# Side-chain substitutions in a nanobody designed against a DUF2093 protein

The target was a DUF2093 domain-containing protein from Hyphomicrobiales: MNRHEDNFNGNKAELVYGDGEYHVVRRGSYVLCTVTGERILLEDLRYWHADRQEPYVDAAAALKRELELMASK

The starting nanobody, numbered sequentially along its chain, was: QVQLQESGGGLVMTGGSLRLSCAVSGRTSSIDVVAWFRQAPGKEREFVSGMTPSNGTTYSADSVKDRFTISRDKTKNTVYLQMNSLKPEDTAVYYCAAAKIRWRNGYSPIIEFDYWGQGTQVTVSS

Co-folded model of the target and the binder:
């Protein structure tokens, strides 16, 4: 019996991001990076923007997002 | 620790072009972003264009993205702003600025432009 790839760790989570913390609204194992679309396991999630409710896979993605927003003003 | 020197401003006719230069010196290894800002009389300073020197990625404000191009000469530590199809609305003092990125776990990065040049005047006449 093959395990479905999504069975790794369940469903996409829904989080509410605050400054330095987040709260789980719907249980799951991952979120998607706003910039790259990559899956971010909750245990690996380190970077987000609270006011925009955006998670990022790594520091580089977070930086790219900030620069893109400066350009759009 | 970082010094920025703009040059290349001046008077130009509508439809004309100018190239601004920003010479970057000092402890440049601590700089994550170089950007151009401008301030017209009576208005707030606004972002024009920026880049990340480490990989060359560039960004421009929507109002100028079709006309202005930021670039870098890696051998001279100089950042340029090529301004084409200039309009009277582009009249402003143009500033080169540099920022370090501060990283905090569980937060968005903070971009603080701590280093500024003295500015160069661009005047676009009808």
């Amino acid at each position: 019996m093959n395990r479905h790839e999504d069975n790794f760790n369940g469903n996409k989570a829904e989080l509410v991001y605050g400054d330095g913390e987040y709260h789980v609204v719907r249980r799951g194992s991952y979120v998607l990076c706003t910039v790259t679309g990559e899956r971010i396991l909750l245990e690996d999630l380190r970077y987000w923007h609270a006011d925009r409710q955006e998670p990022y896979v790594d520091a580089a993605a977070a930086l790219k997002r900030e620069l893109e927003l400066m350009a759009s003003k | 620790q970082v010094q920025l020197q703009e040059s290349g401003g001046g008077l130009v006719m509508t439809g004309g072009s100018l190239r601004l230069s920003c010479a970057v010196s000092g402890r440049t290894s601590s700089i994550d972003v170089v950007a151009w800002f401008r301030q017209a009389p009576g208005k707030e300073r606004e972002f024009v264009s920026g880049m990340t020197p480490s990989n060359g990625t560039t960004y421009s404000a929507d109002s100028v993205k079709d006309r202005f191009t930021i670039s870098r000469d890696k051998t001279k530590n100089t950042v340029y702003l090529q301004m084409n199809s200039l309009k009277p609305e582009d009249t402003a003092v143009y500033y080169c600025a540099a920022a370090k990125i501060r990283w905090r776990n569980g937060y968005s990065p903070i971009i603080e432009f701590d280093y500024w040049g003295q500015g160069t005047q661009v005047t676009v006449s009808s």

All structures were computed, and every change in binding is a prediction rather than a measurement.

## CDR2 and CDR3

The first variant carried T57D, at a CDR2 threonine that made no steady contact with the target. It showed better predicted binding and became the working design. D57 made no steady contact either, so the gain had no direct explanation. Elsewhere, binder N105 and Y107 gained hydrogen bonds to target D19, while G106 and S108 lost backbone hydrogen bonds.

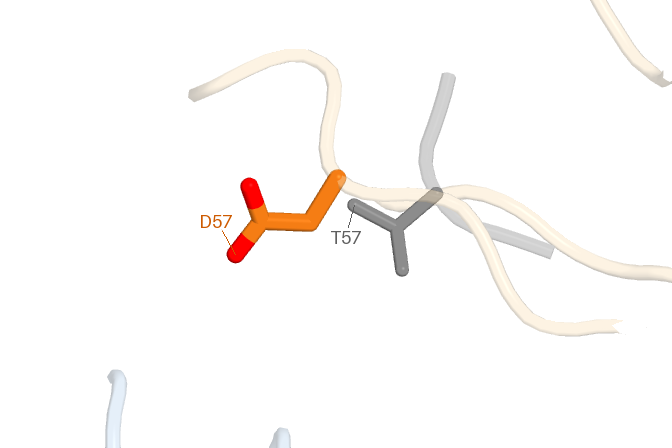
T57D is shown with no target residue close enough to draw; in the close-ups, old side chains are gray, new ones orange and target residues blue. Each close-up shows one of several predicted models, with close polar atoms joined by dashes; some don't hold up in repeat predictions, and the text doesn't count them.

Y59I+I101L+I111S altered three residues facing the target's helical surface: Y59 lay against K64, L67 and E68, I101 against L63, and I111 against L63, E66, L67 and M70. The change seemed to hurt modelled binding and was dropped. The pose shifted, I59 lost target K64, L101 kept L63, and S111 made no steady contact. Losing the hydrophobic side chain at 111 was a plausible cause, though it was not tested alone.

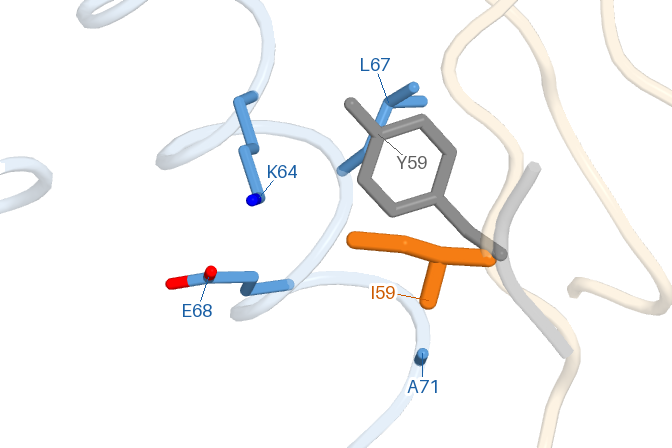
Y59I is shown with target K64, L67, E68 and A71.

Y107I+I111E+F113Y lay entirely in CDR3. Y107 had touched and hydrogen-bonded to target D19, G20 and W48, I111 had covered the helical patch, and F113 had rested on target M70. In the prediction, this variant looked like a far worse binder than the working design, and it was discarded. It could not be placed on the target reliably. A charge at 111, facing hydrophobic residues and the target's acidic E66, may have been responsible.

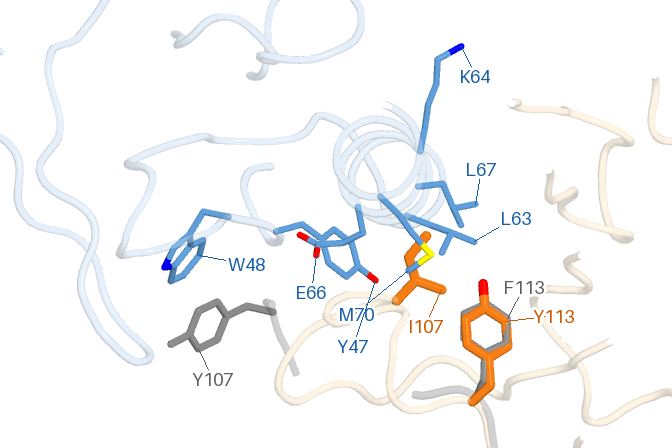
Y107I and F113Y are laid onto the earlier design's pose, with target Y47, W48, L63, K64, E66, L67 and M70.

## The target loops around G20 and W48

Y107I was next made alone, replacing the tyrosine that lay along target D19, G20 and W48. With this substitution, binding would probably be improved, and it was carried forward. I107 gave up the hydrogen bonds and nestled against target G20, Y47 and W48, suggesting that nonpolar fit mattered more here. The preceding loss therefore probably arose from I111E, F113Y or the combination.

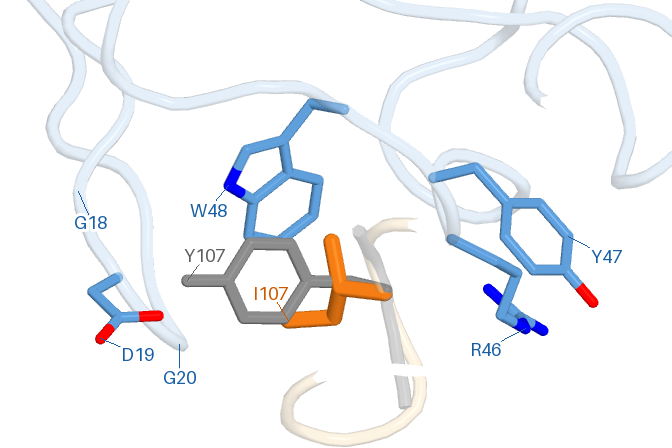
Y107I is shown with target G18, D19, G20, R46, Y47 and W48.

I107W placed a much larger side chain where isoleucine had met target G20, Y47 and W48. The substitution was expected to weaken binding and was not kept. W107 retained G20 and W48 but lost Y47, perhaps because the indole was too bulky to settle in the same place.

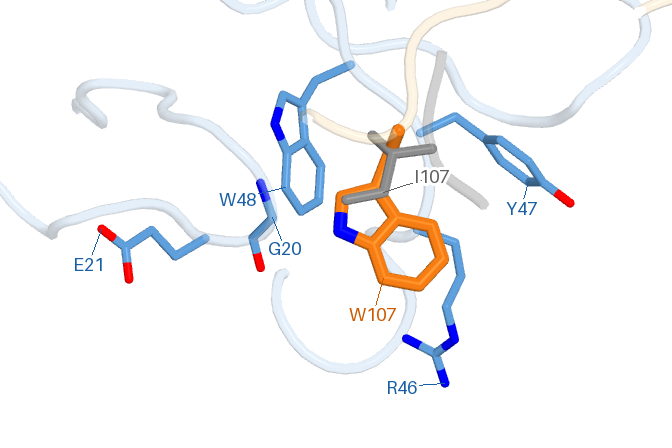
I107W is shown with target G20, E21, R46, Y47 and W48.

I107F replaced the same isoleucine, and its three contacts, with a plain aromatic ring. The variant showed essentially unchanged predicted binding, so I107 stayed. F107 lay against target D19 and G20. Binder G106 gained backbone hydrogen bonds to G20, R46 and W48, possibly offsetting polar contacts lost by R104, N105 and S108. Contact with target Y47 thus appeared dispensable, and the two best residues at 107 were both wholly nonpolar.

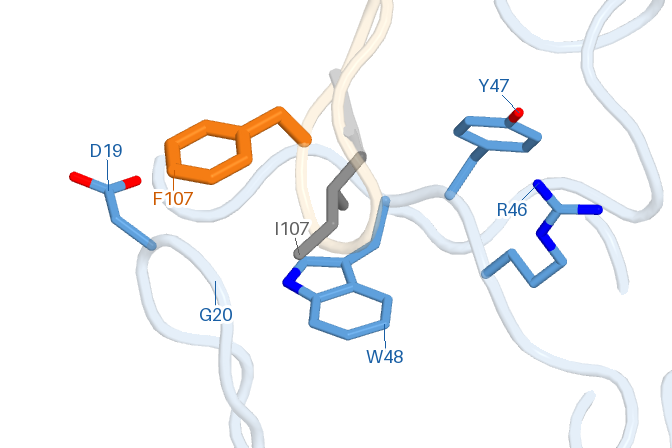
I107F is shown with target D19, G20, R46, Y47 and W48.

## CDR3 between the target's loops and helical surface

I101V+R104N shortened two side chains: I101 had touched target L63, and R104 had formed a salt bridge with target D19. The change seemed to help modelled binding, and both substitutions entered the working design. V101 still reached L63, whereas N104 only grazed D19. The salt bridge was apparently not essential, but the contacts did not explain the gain, and neither substitution could be credited alone.

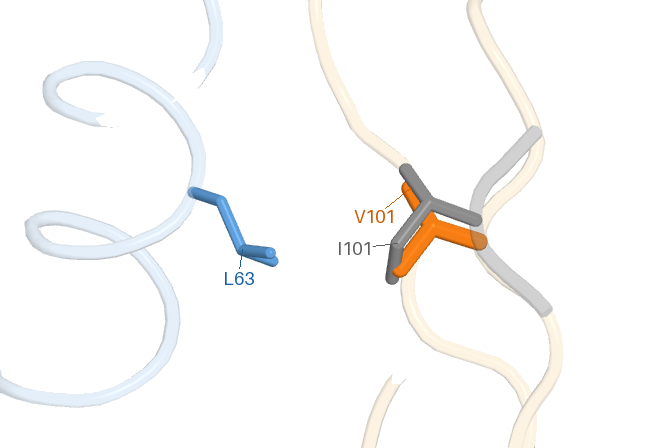
I101V is shown with target L63.

P109Q replaced a proline seated against target A62 and E66. The variant looked like a far worse binder in the prediction and was set aside. Q109 scarcely reached E66, binder V101 lost target L63, and I107 lost G20 and Y47. A long, polar side chain probably fitted this site poorly and disturbed the surrounding loop.

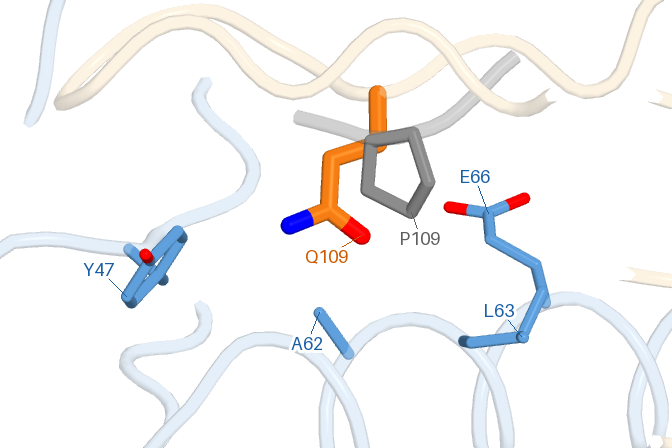
P109Q is shown with target Y47, A62, L63 and E66.

S108N altered a serine that hydrogen-bonded to the backbone of target W48. If this substitution were made, binding would probably be compromised, so the serine was retained. N108 touched target H49 but lacked the hydrogen bond, suggesting that a short hydroxyl side chain suited the geometry better than an amide.

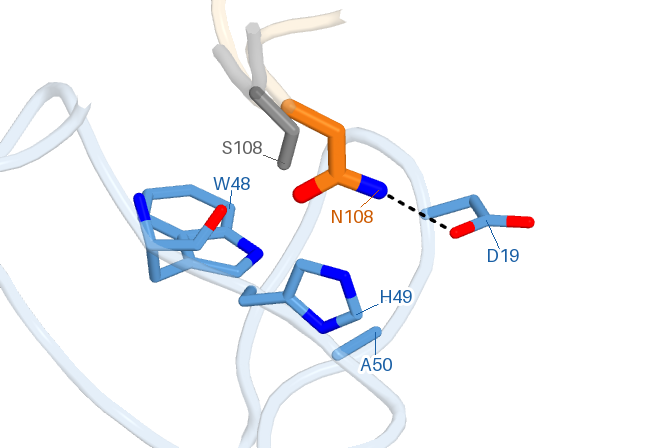
S108N is shown with target D19, W48, H49 and A50.

F113E put a charge in place of the ring resting on target M70. Adding it was predicted to make binding tighter, and it was adopted. E113 made no steady contact, but the pose shifted: framework F37 took over target M70 and A71 from F47, and binder V33 moved from target L67 to L63. The benefit may have come from this reseating.

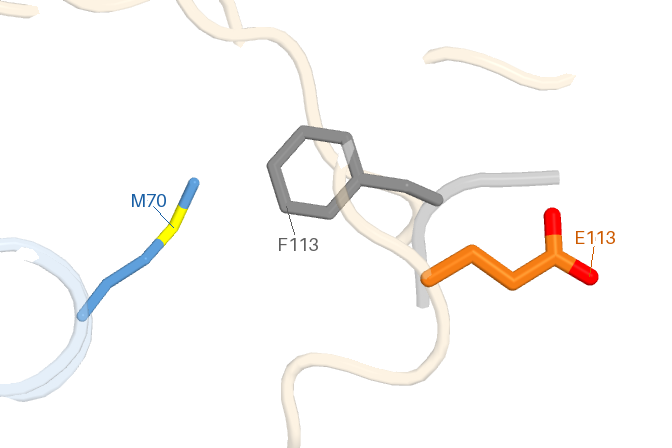
F113E is shown with target M70.

Y59V+A99G+S108R changed three separate sites. Y59 had spanned target A60, L63, K64 and L67, A99 had touched M70, and S108 had bonded to the W48 backbone. The variant showed much poorer predicted binding and was dropped. V59 reached only K64, L67 and E68, G99 made no steady contact, and R108 touched H49 without the hydrogen bond. Any of these losses could have contributed.

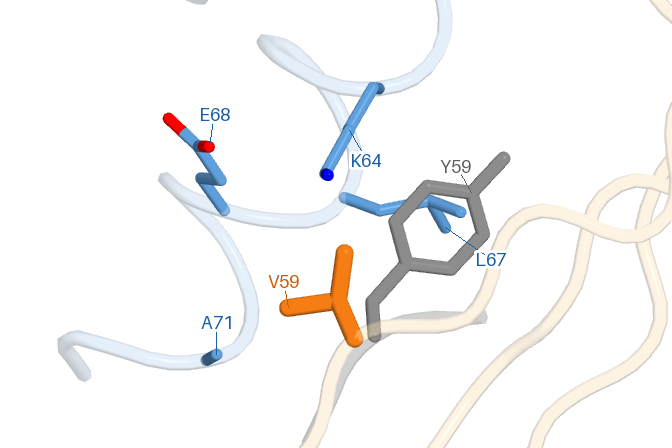
Y59V is shown with target K64, L67, E68 and A71, with the old binder laid onto the new pose.

N104G+P109V replaced N104, by then hydrogen-bonded to target D19, and P109, which lay against A62, L63 and E66. The change seemed to hurt modelled binding severely and was not kept. G104 made no steady contact, V109 kept only E66, and binder V101 lost target L63. Introducing glycine while removing proline may have left CDR3 too flexible.

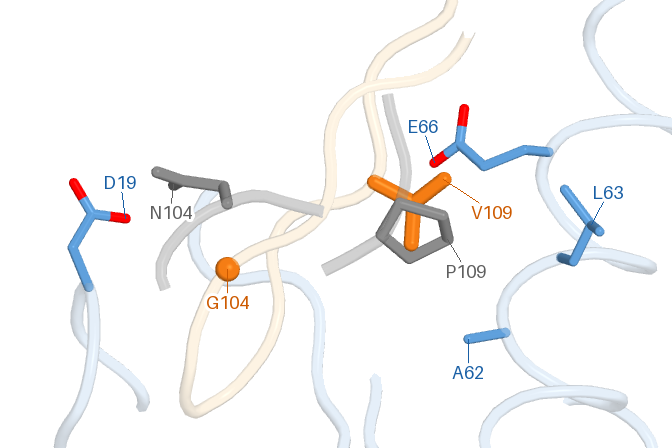
P109V and N104G are shown with target D19, A62, L63 and E66.

## The site between target Y47 and A59

W103I replaced the CDR3 tryptophan that lay against target Y47 and A59. This variant looked like a worse binder than the working design in the model, and W103 stayed. I103 kept both partners and added A62 and L63, but binder N104 lost its hydrogen bond to target D19. Reaching more residues did not compensate, perhaps because the broad indole also supported the loop's shape.

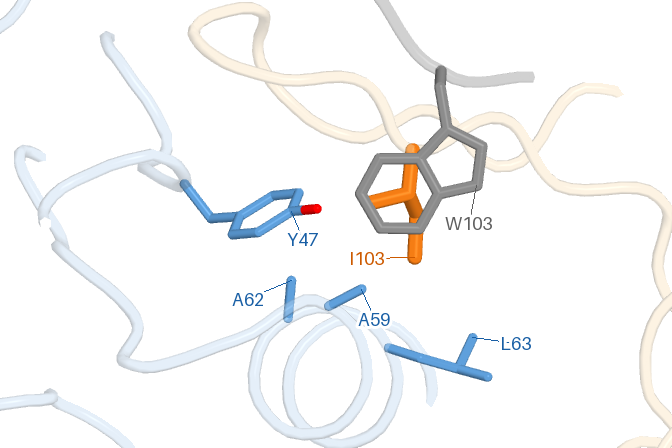
W103I is shown with target Y47, A59, A62 and L63.

W103F offered the same two target residues a smaller aromatic ring. With it, binding would probably be severely compromised, and it was discarded. F103 merely brushed target L63, N104 again lost D19, and I107 lost G20 and Y47. Aromatic character alone seemed insufficient, and the flat ring may have fitted less well than branched isoleucine.

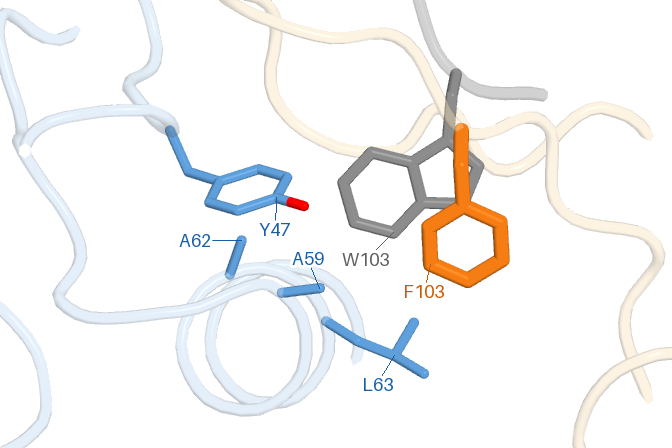
W103F is shown with target Y47, A59, A62 and L63.

W103E introduced a carboxylate where the tryptophan met target Y47 and A59. It was expected to make binding much weaker and was not adopted. E103 made no steady contact, consistent with the cost of burying a charge in a nonpolar site, and the bond from N104 to target D19 was lost once more.

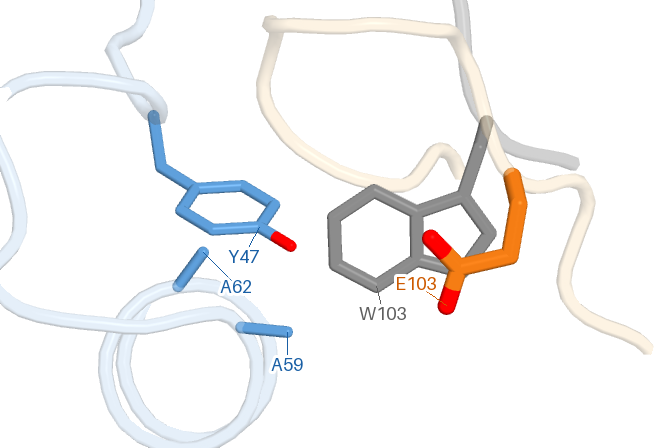
W103E is shown with target Y47, A59 and A62.

## CDR1 and the flanks of CDR3

T28V+A99L+S108T combined a CDR1 position that had no steady contact with A99, which touched target M70, and S108, which bonded to the W48 backbone. The variant showed better predicted binding and became the working design. V28 remained out of contact, L99 reached both L67 and M70, and T108 kept the hydrogen bond while also touching H49. Some framework contacts were lost. Fuller packing at 99 and 108 was a plausible explanation, although no substitution was isolated.

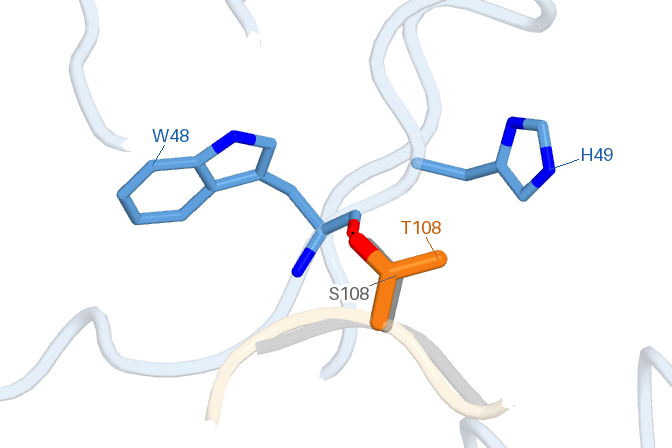
S108T is shown with target W48 and H49.

P109V was then made alone, at the proline facing target A62, L63 and E66. It seemed to do little to modelled binding, and the proline was retained. V109 kept all three contacts, suggesting that a compact nonpolar residue sufficed. This cast suspicion on N104G in the earlier pair, although the working design had changed in between.

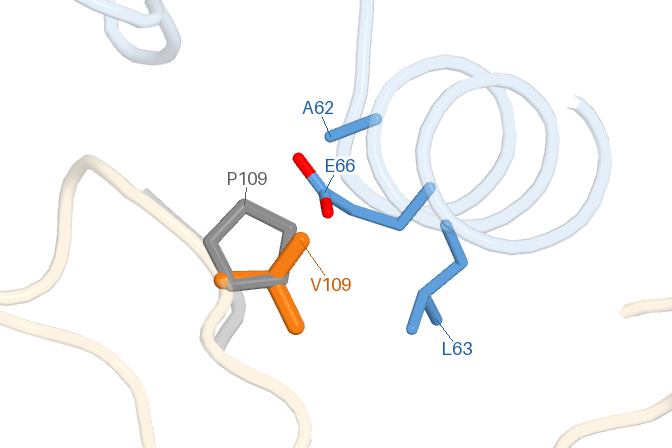
P109V is shown with target A62, L63 and E66.

## The interface as a whole

The best design carried T28V+T57D+A99L+I101V+R104N+Y107I+S108T+F113E. It was predicted to bind far better than the starting nanobody, with a confidently modelled interface.

Its sequence was: QVQLQESGGGLVMTGGSLRLSCAVSGRVSSIDVVAWFRQAPGKEREFVSGMTPSNGDTYSADSVKDRFTISRDKTKNTVYLQMNSLKPEDTAVYYCAALKVRWNNGITPIIEEDYWGQGTQVTVSS

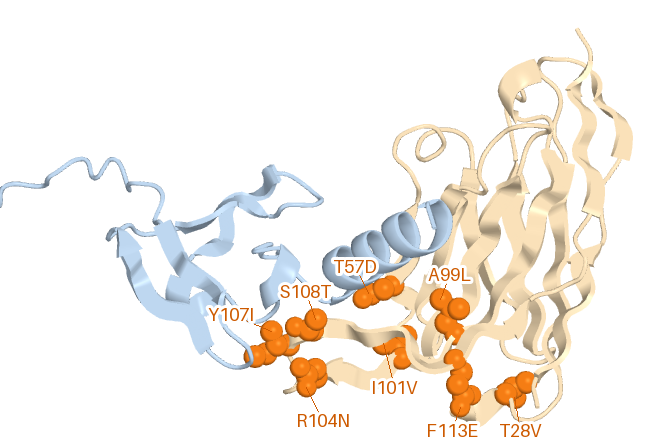
The final complex is shown with the target pale blue, the binder pale orange and the side chains that differ from the start as orange spheres.

The predictions favored nonpolar coverage of the target's helical surface around L63, L67 and M70, supplied by binder Y59, L99, V101 and I111 with support from framework F37 and F47. They favored tryptophan at 103 against target Y47 and A59, and proline or valine at 109 against A62, L63 and E66. At the target's loops, they preferred isoleucine or phenylalanine at 107 and a small hydroxyl residue at 108 to bond with the W48 backbone, while binder N104 and N105 hydrogen-bonded to D19. Acidic residues were favored at 57 and 113, apparently for indirect reasons.

The predictions argued against replacing W103, and against tyrosine or tryptophan at 107, asparagine at 108 and glutamine at 109. On weaker evidence, from combined substitutions only, they also discouraged small aliphatic residues at 59, glycine at 99 or 104, arginine at 108, and polar or charged residues at 111.